# Side chains at the interface of a minibinder and an M48 metallopeptidase

The target is an M48 family metallopeptidase from the Terrabacteria group.

Target sequence: MSLLIMPNGRVRPRREALQLAEEPHFDPRHVRRVVAAFEREANRAPSMVLSVRSDLPGFKVADARRALTGLPSPGDYAVVIKPLRFRTRPHLSGLCEFDLGRIIVRVPEPFRPFDELVYVSARRKPGGGMRFAWLAEKVRFRSRRDVIRFIYCHEWLHWYLREMQGRRSGAETACDRFALRNFRRRSVTVDDALEALRGTRTQPVPEAYRLAA

Starting minibinder sequence: MFDVPDVKDPEDKAAFIRRTFRRIVRDGRRAGKSPDQLADLVQEFYYDASKKYGGDVEEVFNSILEAA

A model of the two together, with the target as the first chain:
Amino acid sequence: MSLLIMPNGRVRPRREALQLAEEPHFDPRHVRRVVAAFEREANRAPSMVLSVRSDLPGFKVADARRALTGLPSPGDYAVVIKPLRFRTRPHLSGLCEFDLGRIIVRVPEPFRPFDELVYVSARRKPGGGMRFAWLAEKVRFRSRRDVIRFIYCHEWLHWYLREMQGRRSGAETACDRFALRNFRRRSVTVDDALEALRGTRTQPVPEAYRLAA
Amino acid sequence: MFDVPDVKDPEDKAAFIRRTFRRIVRDGRRAGKSPDQLADLVQEFYYDASKKYGGDVEEVFNSILEAA
């Protein structure tokens, strides 16, 4: 069964929709009203209240909100804190899920402090088109808070590029650079993100850096 | 022409549909598309998503209009 958009916003079966699409009687005023309705929806101000959920044992929504204090808002995206189960060693895992409007932060469970290499830039080596020299920083994650703030900053910049600037993101080292510079700071703004983006190069993202889509 | 993912959870499905309508209008405005071009894209997504999700697309669409 096919659906048709009616002037009053109700939807009809697709057969009638195909008939309408083929007829010269399509009313431009109805088109403009439909566009205006969705334009108004698209221009609605983001919520000031952060939507947060925690699936992490013993870690409540209030704990998650405290961990995210001072970080920039993800608009109407929800933040979902989930456990990261691992067999060998803890690591960083996050996702900015554009289709569903969620920033997913996975926190190693059980938690204990760990170190991770964070790759904040890449430079092309002479004589090799796809060969790169990586700049890496060793970062110690001492708490669930450290992990949450780091991953959130990384995924938030994916959100910003996609939703606020309309870009398809591939700036993984910029996202890690933004996160590394800011995850421990009390207050973080869009200007801090713009600073991290100034160093972004148009280069392939290595497989090891594909943490978000 | 829209790539419609397989979303199974009812609440996730509704959220996807609403976000996609919103994104179509926002991205199109940033690209300078006319009201007629935006309407065409909205209608195209409506039909493509309805192939997979049926009346759930209608329900979300109507809720946006009623909230207007």
């Amino acid at each position: 069964m096919s659906l048709l958009i009616m002037p009053n916003g109700r939807v009809r079966p697709r057969r009638e929709a195909l008939q309408l699409a083929e007829e010269p009687h399509f009313d431009p005023r109805h088109v403009r009203r439909v566009v205006a309705a969705f334009e108004r929806e698209a221009n609605r101000a983001p919520s000031m209240v952060l939507s947060v959920r925690s699936d992490l044992p013993g870690f409540k929504v209030a704990d998650a909100r405290r961990a995210l204090t001072g970080l920039p808002s993800p608009g109407d995206y929800a933040v979902v804190i989930k456990p990261l189960r691992f067999r060998t060693r803890p690591h960083l895992s996050g996702l900015c899920e554009f289709d569903l409007g969620r920033i997913i932060v996975r926190v190693p469970e059980p938690f204990r402090p760990f170190d991770e290499l964070v790759y904040v830039s890449a430079r092309r080596k002479p004589g090799g088109g796809m060969r790169f020299a990586w700049l890496a920083e060793k970062v110690r994650f001492r708490s669930r808070r450290d992990v949450i703030r780091f991953i959130y900053c990384h995924e938030w910049l994916h959100w910003y590029l996609r939703e606020m600037q309309g870009r398809r993101s591939g700036a993984e080292t910029a996202c890690d650079r933004f996160a590394l510079r800011n995850f421990r700071r009390r207050s973080v703004t869009v200007d801090d993100a713009l600073e991290a983006l100034r160093g972004t190069r148009t280069q392939p993202v290595p497989e090891a850096y594909r943490l978000a889509a | 022409m829209f790539d419609v993912p397989d979303v199974k959870d009812p609440e996730d499905k509704a959220a996807f549909i609403r976000r996609t309508f919103r994104r179509i209008v926002r991205d199109g405005r940033r690209a300078g598309k006319s009201p007629d071009q935006l309407a065409d894209l909205v209608q195209e997504f409506y039909y493509d998503a309805s192939k997979k999700y049926g009346g759930d697309v209608e329900e979300v669409f109507n809720s946006i209009l009623e909230a207007a």

Every structure and every change in binding described here comes from computation, not measurement.

## Helix 1 and its neighbors

The first mutant carries R19H in the binder's helix 1. In the starting design, our initial reference, R19 forms a salt bridge with target D76 and lies against target Y77, L100 and G101. Per the model, binding moves sharply upward, and this mutant becomes the reference.

H19 gives up the salt bridge but keeps the other contacts. The binder shifts, bringing its A15 against target L100 and pairing its E11 with target R53. A compact ring may let the helix seat better than a long arginine does.

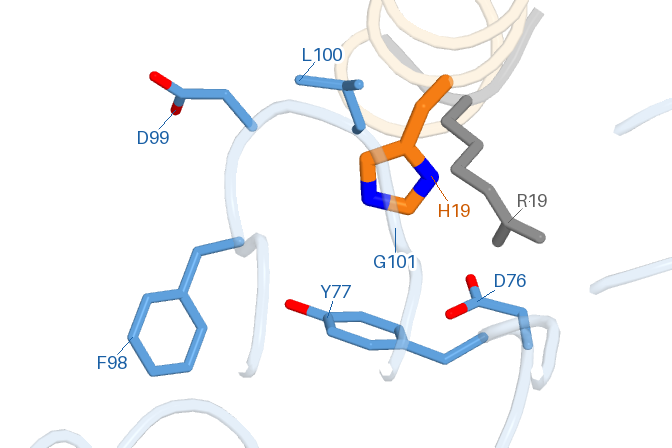
R19H, with the old side chain in gray, the new one in orange, and target D76, Y77 and F98 to G101 in blue. In every panel, a dashed line is a polar contact in that particular model; only those that persist from model to model count as bonds in the text.

The next mutant combines V7L, in a loop, with P35R, in helix 2. Neither original residue touches the target consistently. Introducing the pair is predicted to raise binding, so both are carried forward. L7 still makes no lasting contact, while R35 forms a salt bridge with target E39. That bridge is a plausible explanation, although neither mutation is tested alone.

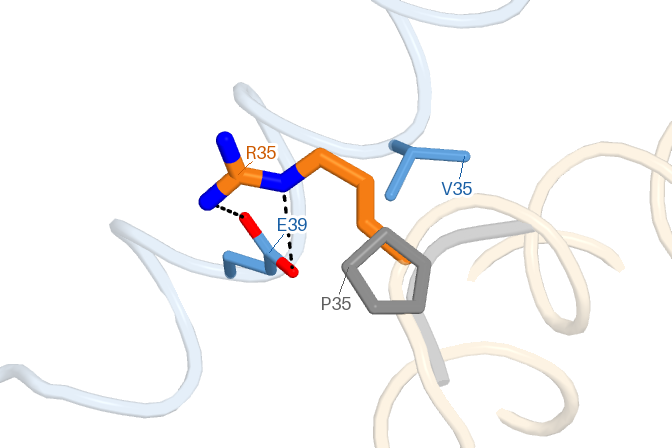
P35R beside target V35 and E39.

R18E and R26K both alter helix 1, where R18 grazes target F38 and R26 bridges to target D76 and E163. The prediction marks this as probably a worse binder, and the reference stands. E18 remains at the edge of target F38. K26 keeps the bridge to target D76 but trades target E163 for E41. Lysine may span this acidic patch less well than arginine's broad charged tip, but the two mutations' effects are not separated.

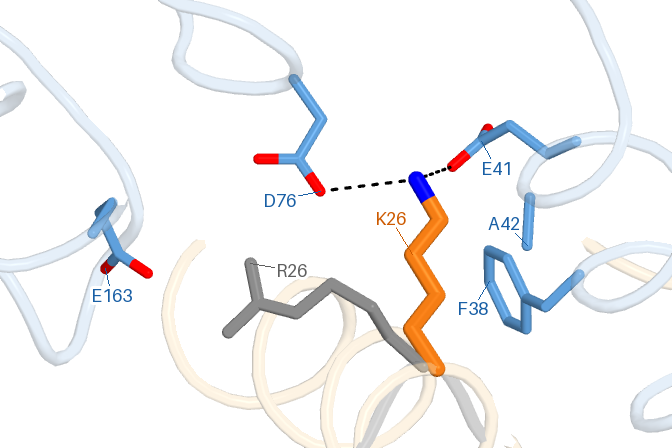
R26K among target F38, E41, A42, D76 and E163.

Now take A15E with L65F. A15 rests on target L100 and R102, while L65, in helix 3, meets target H30, R33 and V34. Against the reference, the pair is predicted to make a far poorer binder, and it is dropped. E15 forms salt bridges with target R53 and R102, but binder E11 loses its own to target R53, and F65 loses target V34. Either larger side chain could be disturbing a close fit.

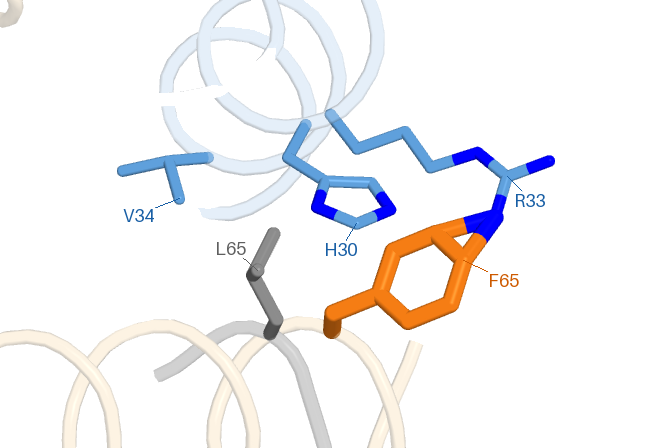
L65F against target H30, R33 and V34.

R22L and R29Y replace two arginines on helix 1. R22 contacts target F38 and D76 and bridges to target E41; R29 leans on target E39 and hydrogen-bonds to target N43. Modelled binding falls steeply, so both arginines stay. The mutant cannot be placed reliably on the target, leaving no new contacts to read. Removing two positive charges opposite an acidic surface is a possible cause.

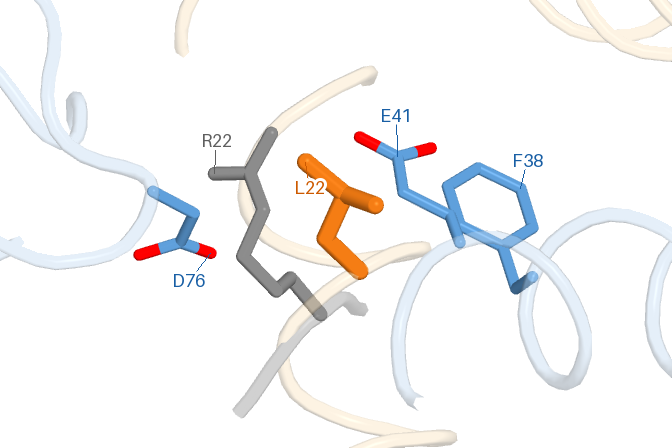
R22L with target F38, E41 and D76.

## The target's surface from F38 to L100

Consider H19N with R35T. H19 sits against target Y77, L100 and G101, and R35 pairs with target E39. Introducing these mutations is expected to lower binding greatly, and neither is kept. In a shifted pose, N19 exchanges the ring's packing for hydrogen bonds to the backbone of target F98 and D99, while T35 only brushes target R32 and V35. The new bonds apparently do not repay the lost packing and salt bridge.

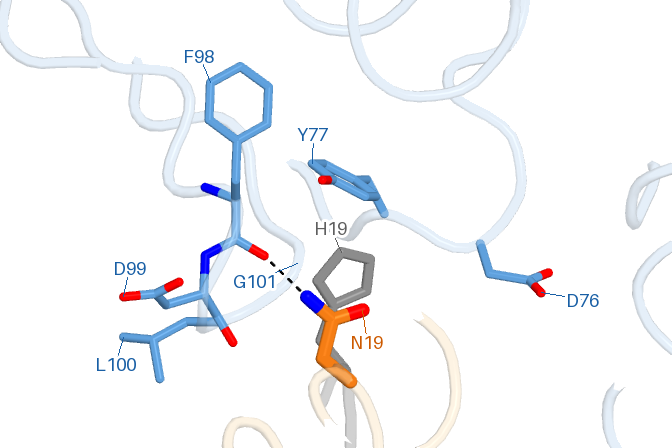
H19N near target D76, Y77 and F98 to G101.

A15E returns, this time with R35L. In the reference, A15 touches target L100 and R102, and R35 bridges to target E39. By prediction, this is probably a much worse binder, so it is set aside. The binder shifts, E15 again pairs with target R53 and R102, and L35 lies on target V35 without a salt bridge. Both mutants containing E15 fare badly, which suggests that a small side chain suits this spot, though each has a second mutation that could be responsible.

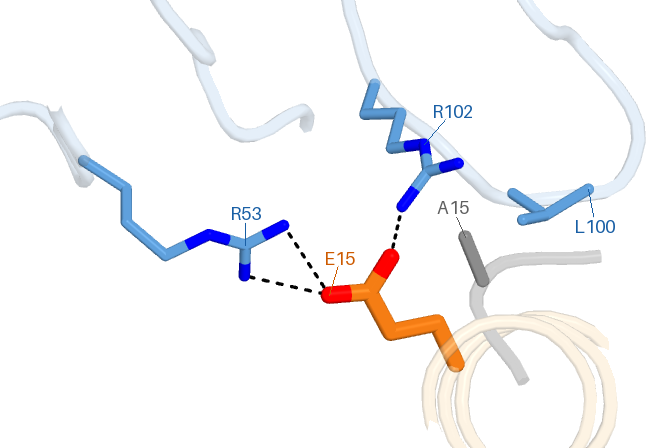
A15E with target R53, L100 and R102.

R18I, on its own, replaces the arginine that skims target F38. Against the reference, it is predicted to leave binding about the same, and it is not adopted. I18 makes fuller contact with target F38, but the pose moves and binder R26 loses its bridge to target E163. Gains and losses may cancel.

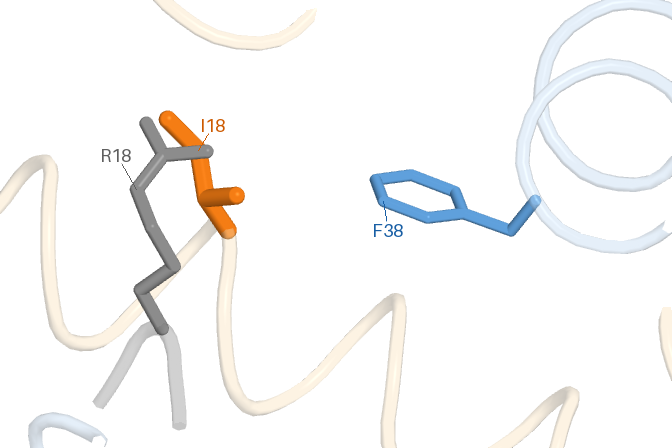
R18I beside target F38.

H19S and R23H change successive turns of helix 1. H19 contacts target Y77, L100 and G101, and R23 pairs with target D99. Per the model, binding drops far below the reference, which stays in place. S19 hydrogen-bonds to the backbone of target D99 and G101 but leaves target Y77 and L100. H23 meets target F98 and R162 and hydrogen-bonds to target E163. Once again, hydrogen bonds seem a poor exchange for ring packing and a charge pair.

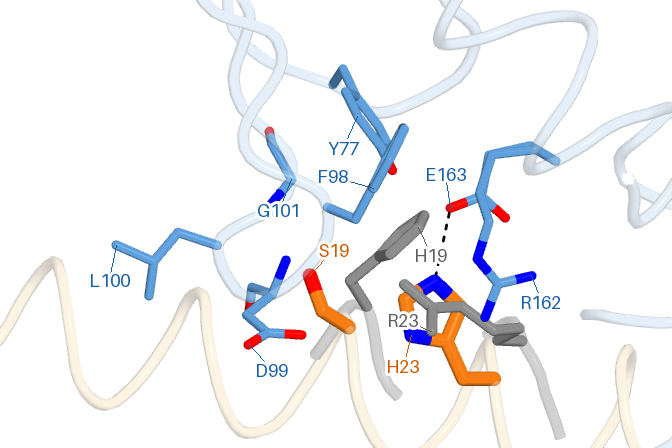
H19S and R23H with target Y77, F98 to G101, R162 and E163.

Next, R18E is paired with F21I. R18 lightly touches target F38, and F21 rests against the same ring. Introducing both is predicted to improve binding, and this mutant becomes the reference.

E18 stays peripheral, whereas I21 contacts target V34 as well as F38. Elsewhere, binder V42 gains target V35 and binder D36 pairs with target R32. A branched aliphatic side chain may fit this hydrophobic helix face better than a flat ring. R18E also appeared in a mutant that fared worse, which points toward F21I without isolating it.

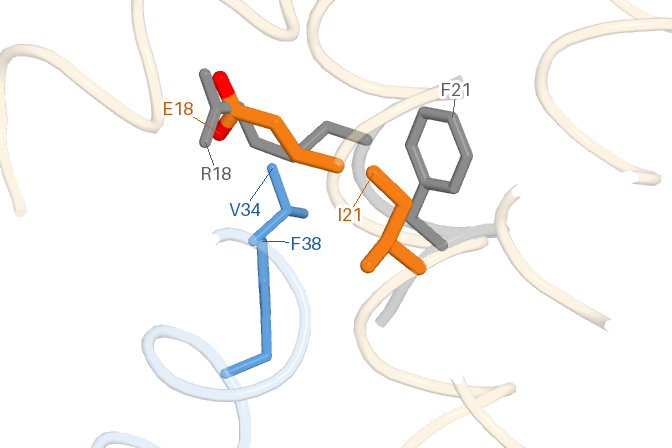
F21I and R18E facing target V34 and F38.

D12M and R23Y remove two charges from helix 1. D12 touches target L100 and pairs with target R102, while R23 now bridges to target D76 and E163. The computed verdict is probably a far worse binder, and both are discarded. No dependable bound arrangement emerges, so blaming the missing salt bridges is only an inference from the reference.

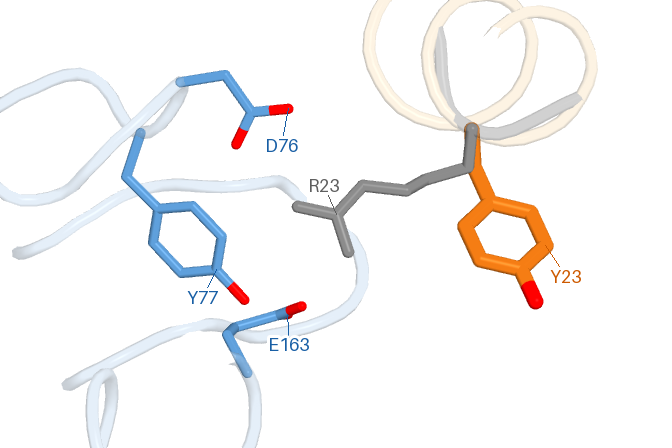
R23Y, laid onto the reference pose, with target D76, Y77 and E163.

## Helix 3 and the surrounding contacts

N62L changes a helix 3 residue that lies against F26, in a loop of the target. Predicted binding is essentially unchanged against the reference, so N62 stays. Leucine touches the same ring, and its greater hydrophobicity seems to add nothing here.

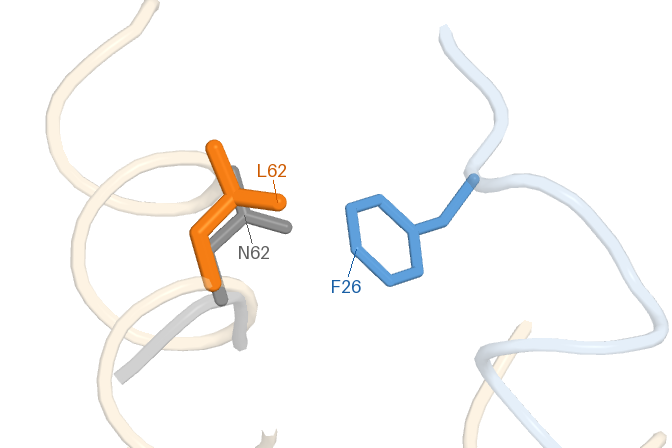
N62L next to target F26.

The following mutant joins N62L to H19N. N62 contacts target F26; H19 contacts target Y77, L100 and G101 and, in this reference, hydrogen-bonds to the backbone of target F98. In the model, binding moves downward, and the reference is retained.

L62 still meets target F26. N19 bonds to the backbone of target F98 and D99 and touches target L100, but loses target Y77 and G101. Because N62L alone is neutral, the decline can reasonably be assigned to H19N, probably through the loss of the ring's packing.

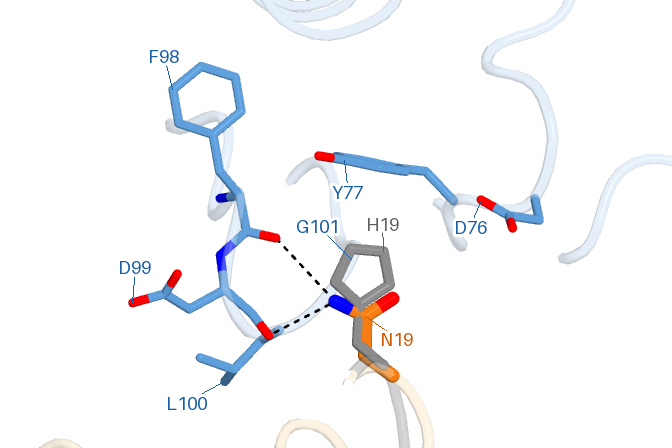
H19N among target D76, Y77 and F98 to G101.

D12I comes with I64R. D12 lies on target L100 and bridges to target R102, while I64, in helix 3, covers target V34 and F38. Introducing the pair is predicted to weaken binding severely, and neither goes forward. I12 keeps only target L100, and binder A15 loses its contacts. R64 gains a bridge to target E41 but lets go of target V34. The broken charge pair, a charge placed on a hydrophobic patch, or both could be at fault.

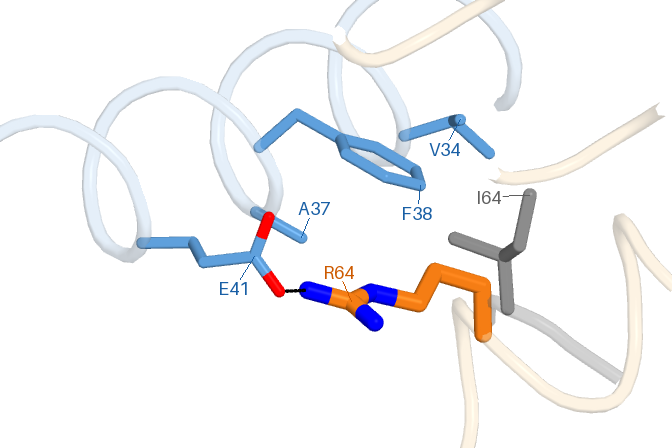
I64R with target V34, A37, F38 and E41.

E18Q and D36S neutralize two acidic residues: E18 grazes target F38, and D36, in helix 2, pairs with target R32. The prediction reads as probably a neutral change, and the reference holds. Q18 is as peripheral as before, and S36 has no persistent contact. The bridge to target R32 therefore appears dispensable.

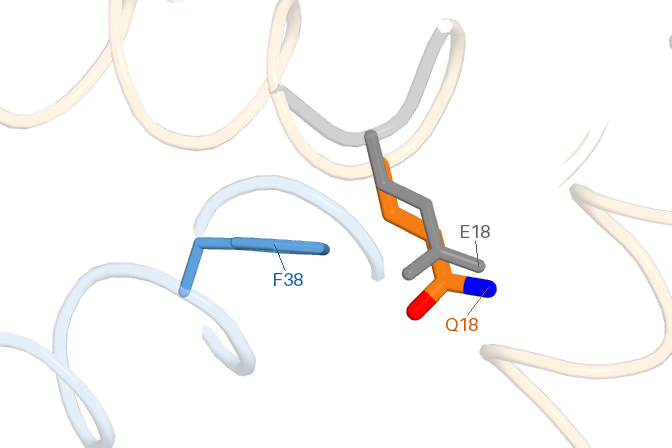
E18Q near target F38.

G55D and E58S both fall in helix 3, where G55 has no stable contact and E58 touches target F26. Against the reference, they are expected to leave binding much as it was, and they are not retained. D55 finds no steady partner, and S58 still reaches target F26, so that contact does not seem to need glutamate.

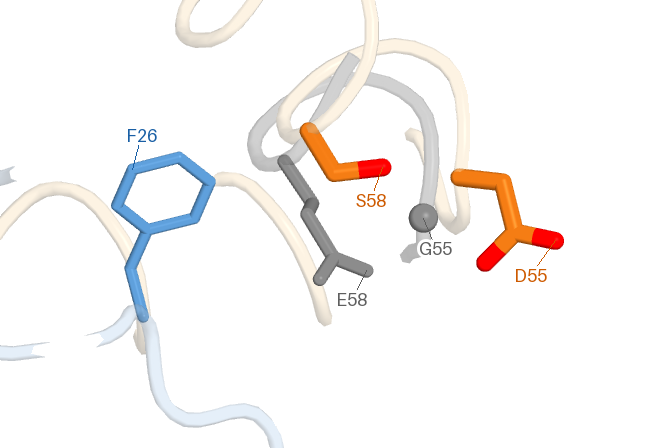
E58S and G55D with target F26.

A68T alters the binder's C-terminal residue, which just reaches target A37 and R40. Per the model, binding moves neither up nor down to any clear degree, and A68 remains. T68 also brushes target R33, but these contacts are probably too light to matter.

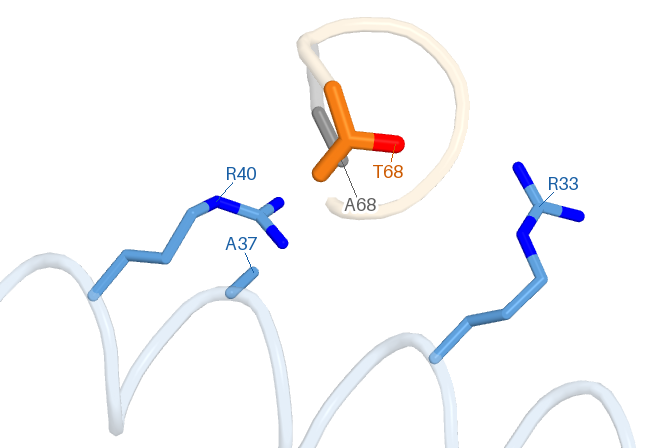
A68T beside target R33, A37 and R40.

## The interface as a whole

The best design carries V7L, R18E, R19H, F21I and P35R. It is predicted to bind far better than the start, with a confidently modelled interface.

Final sequence: MFDVPDLKDPEDKAAFIEHTIRRIVRDGRRAGKSRDQLADLVQEFYYDASKKYGGDVEEVFNSILEAA

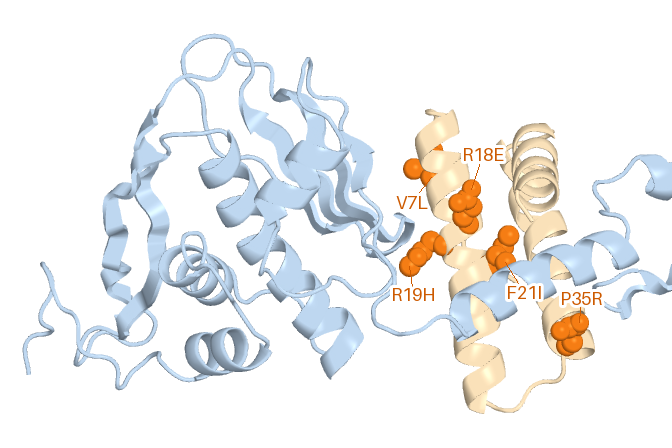
The final complex, with the target in pale blue, the binder in pale orange, and side chains that differ from the start as orange spheres.

The predictions favor histidine at binder position 19, against target Y77, L100 and G101, over arginine or a small polar residue. They also favor designs with aliphatic side chains at binder positions 21 and 64, covering target V34 and F38, and with L65 alongside. Around this packing, the best design matches charges: binder R22, R23, R26 and R35 face the target's acidic E39, E41, D76 and E163, and binder D12 faces target R102.

Binder positions 18, 36, 55, 58, 62 and 68 tolerate the substitutions tried. The changes to avoid, though mostly judged from paired mutations, are replacing H19, putting glutamate in place of the small A15, placing a charge at position 64, and removing D12 or the helix 1 arginines that meet the target's acidic residues.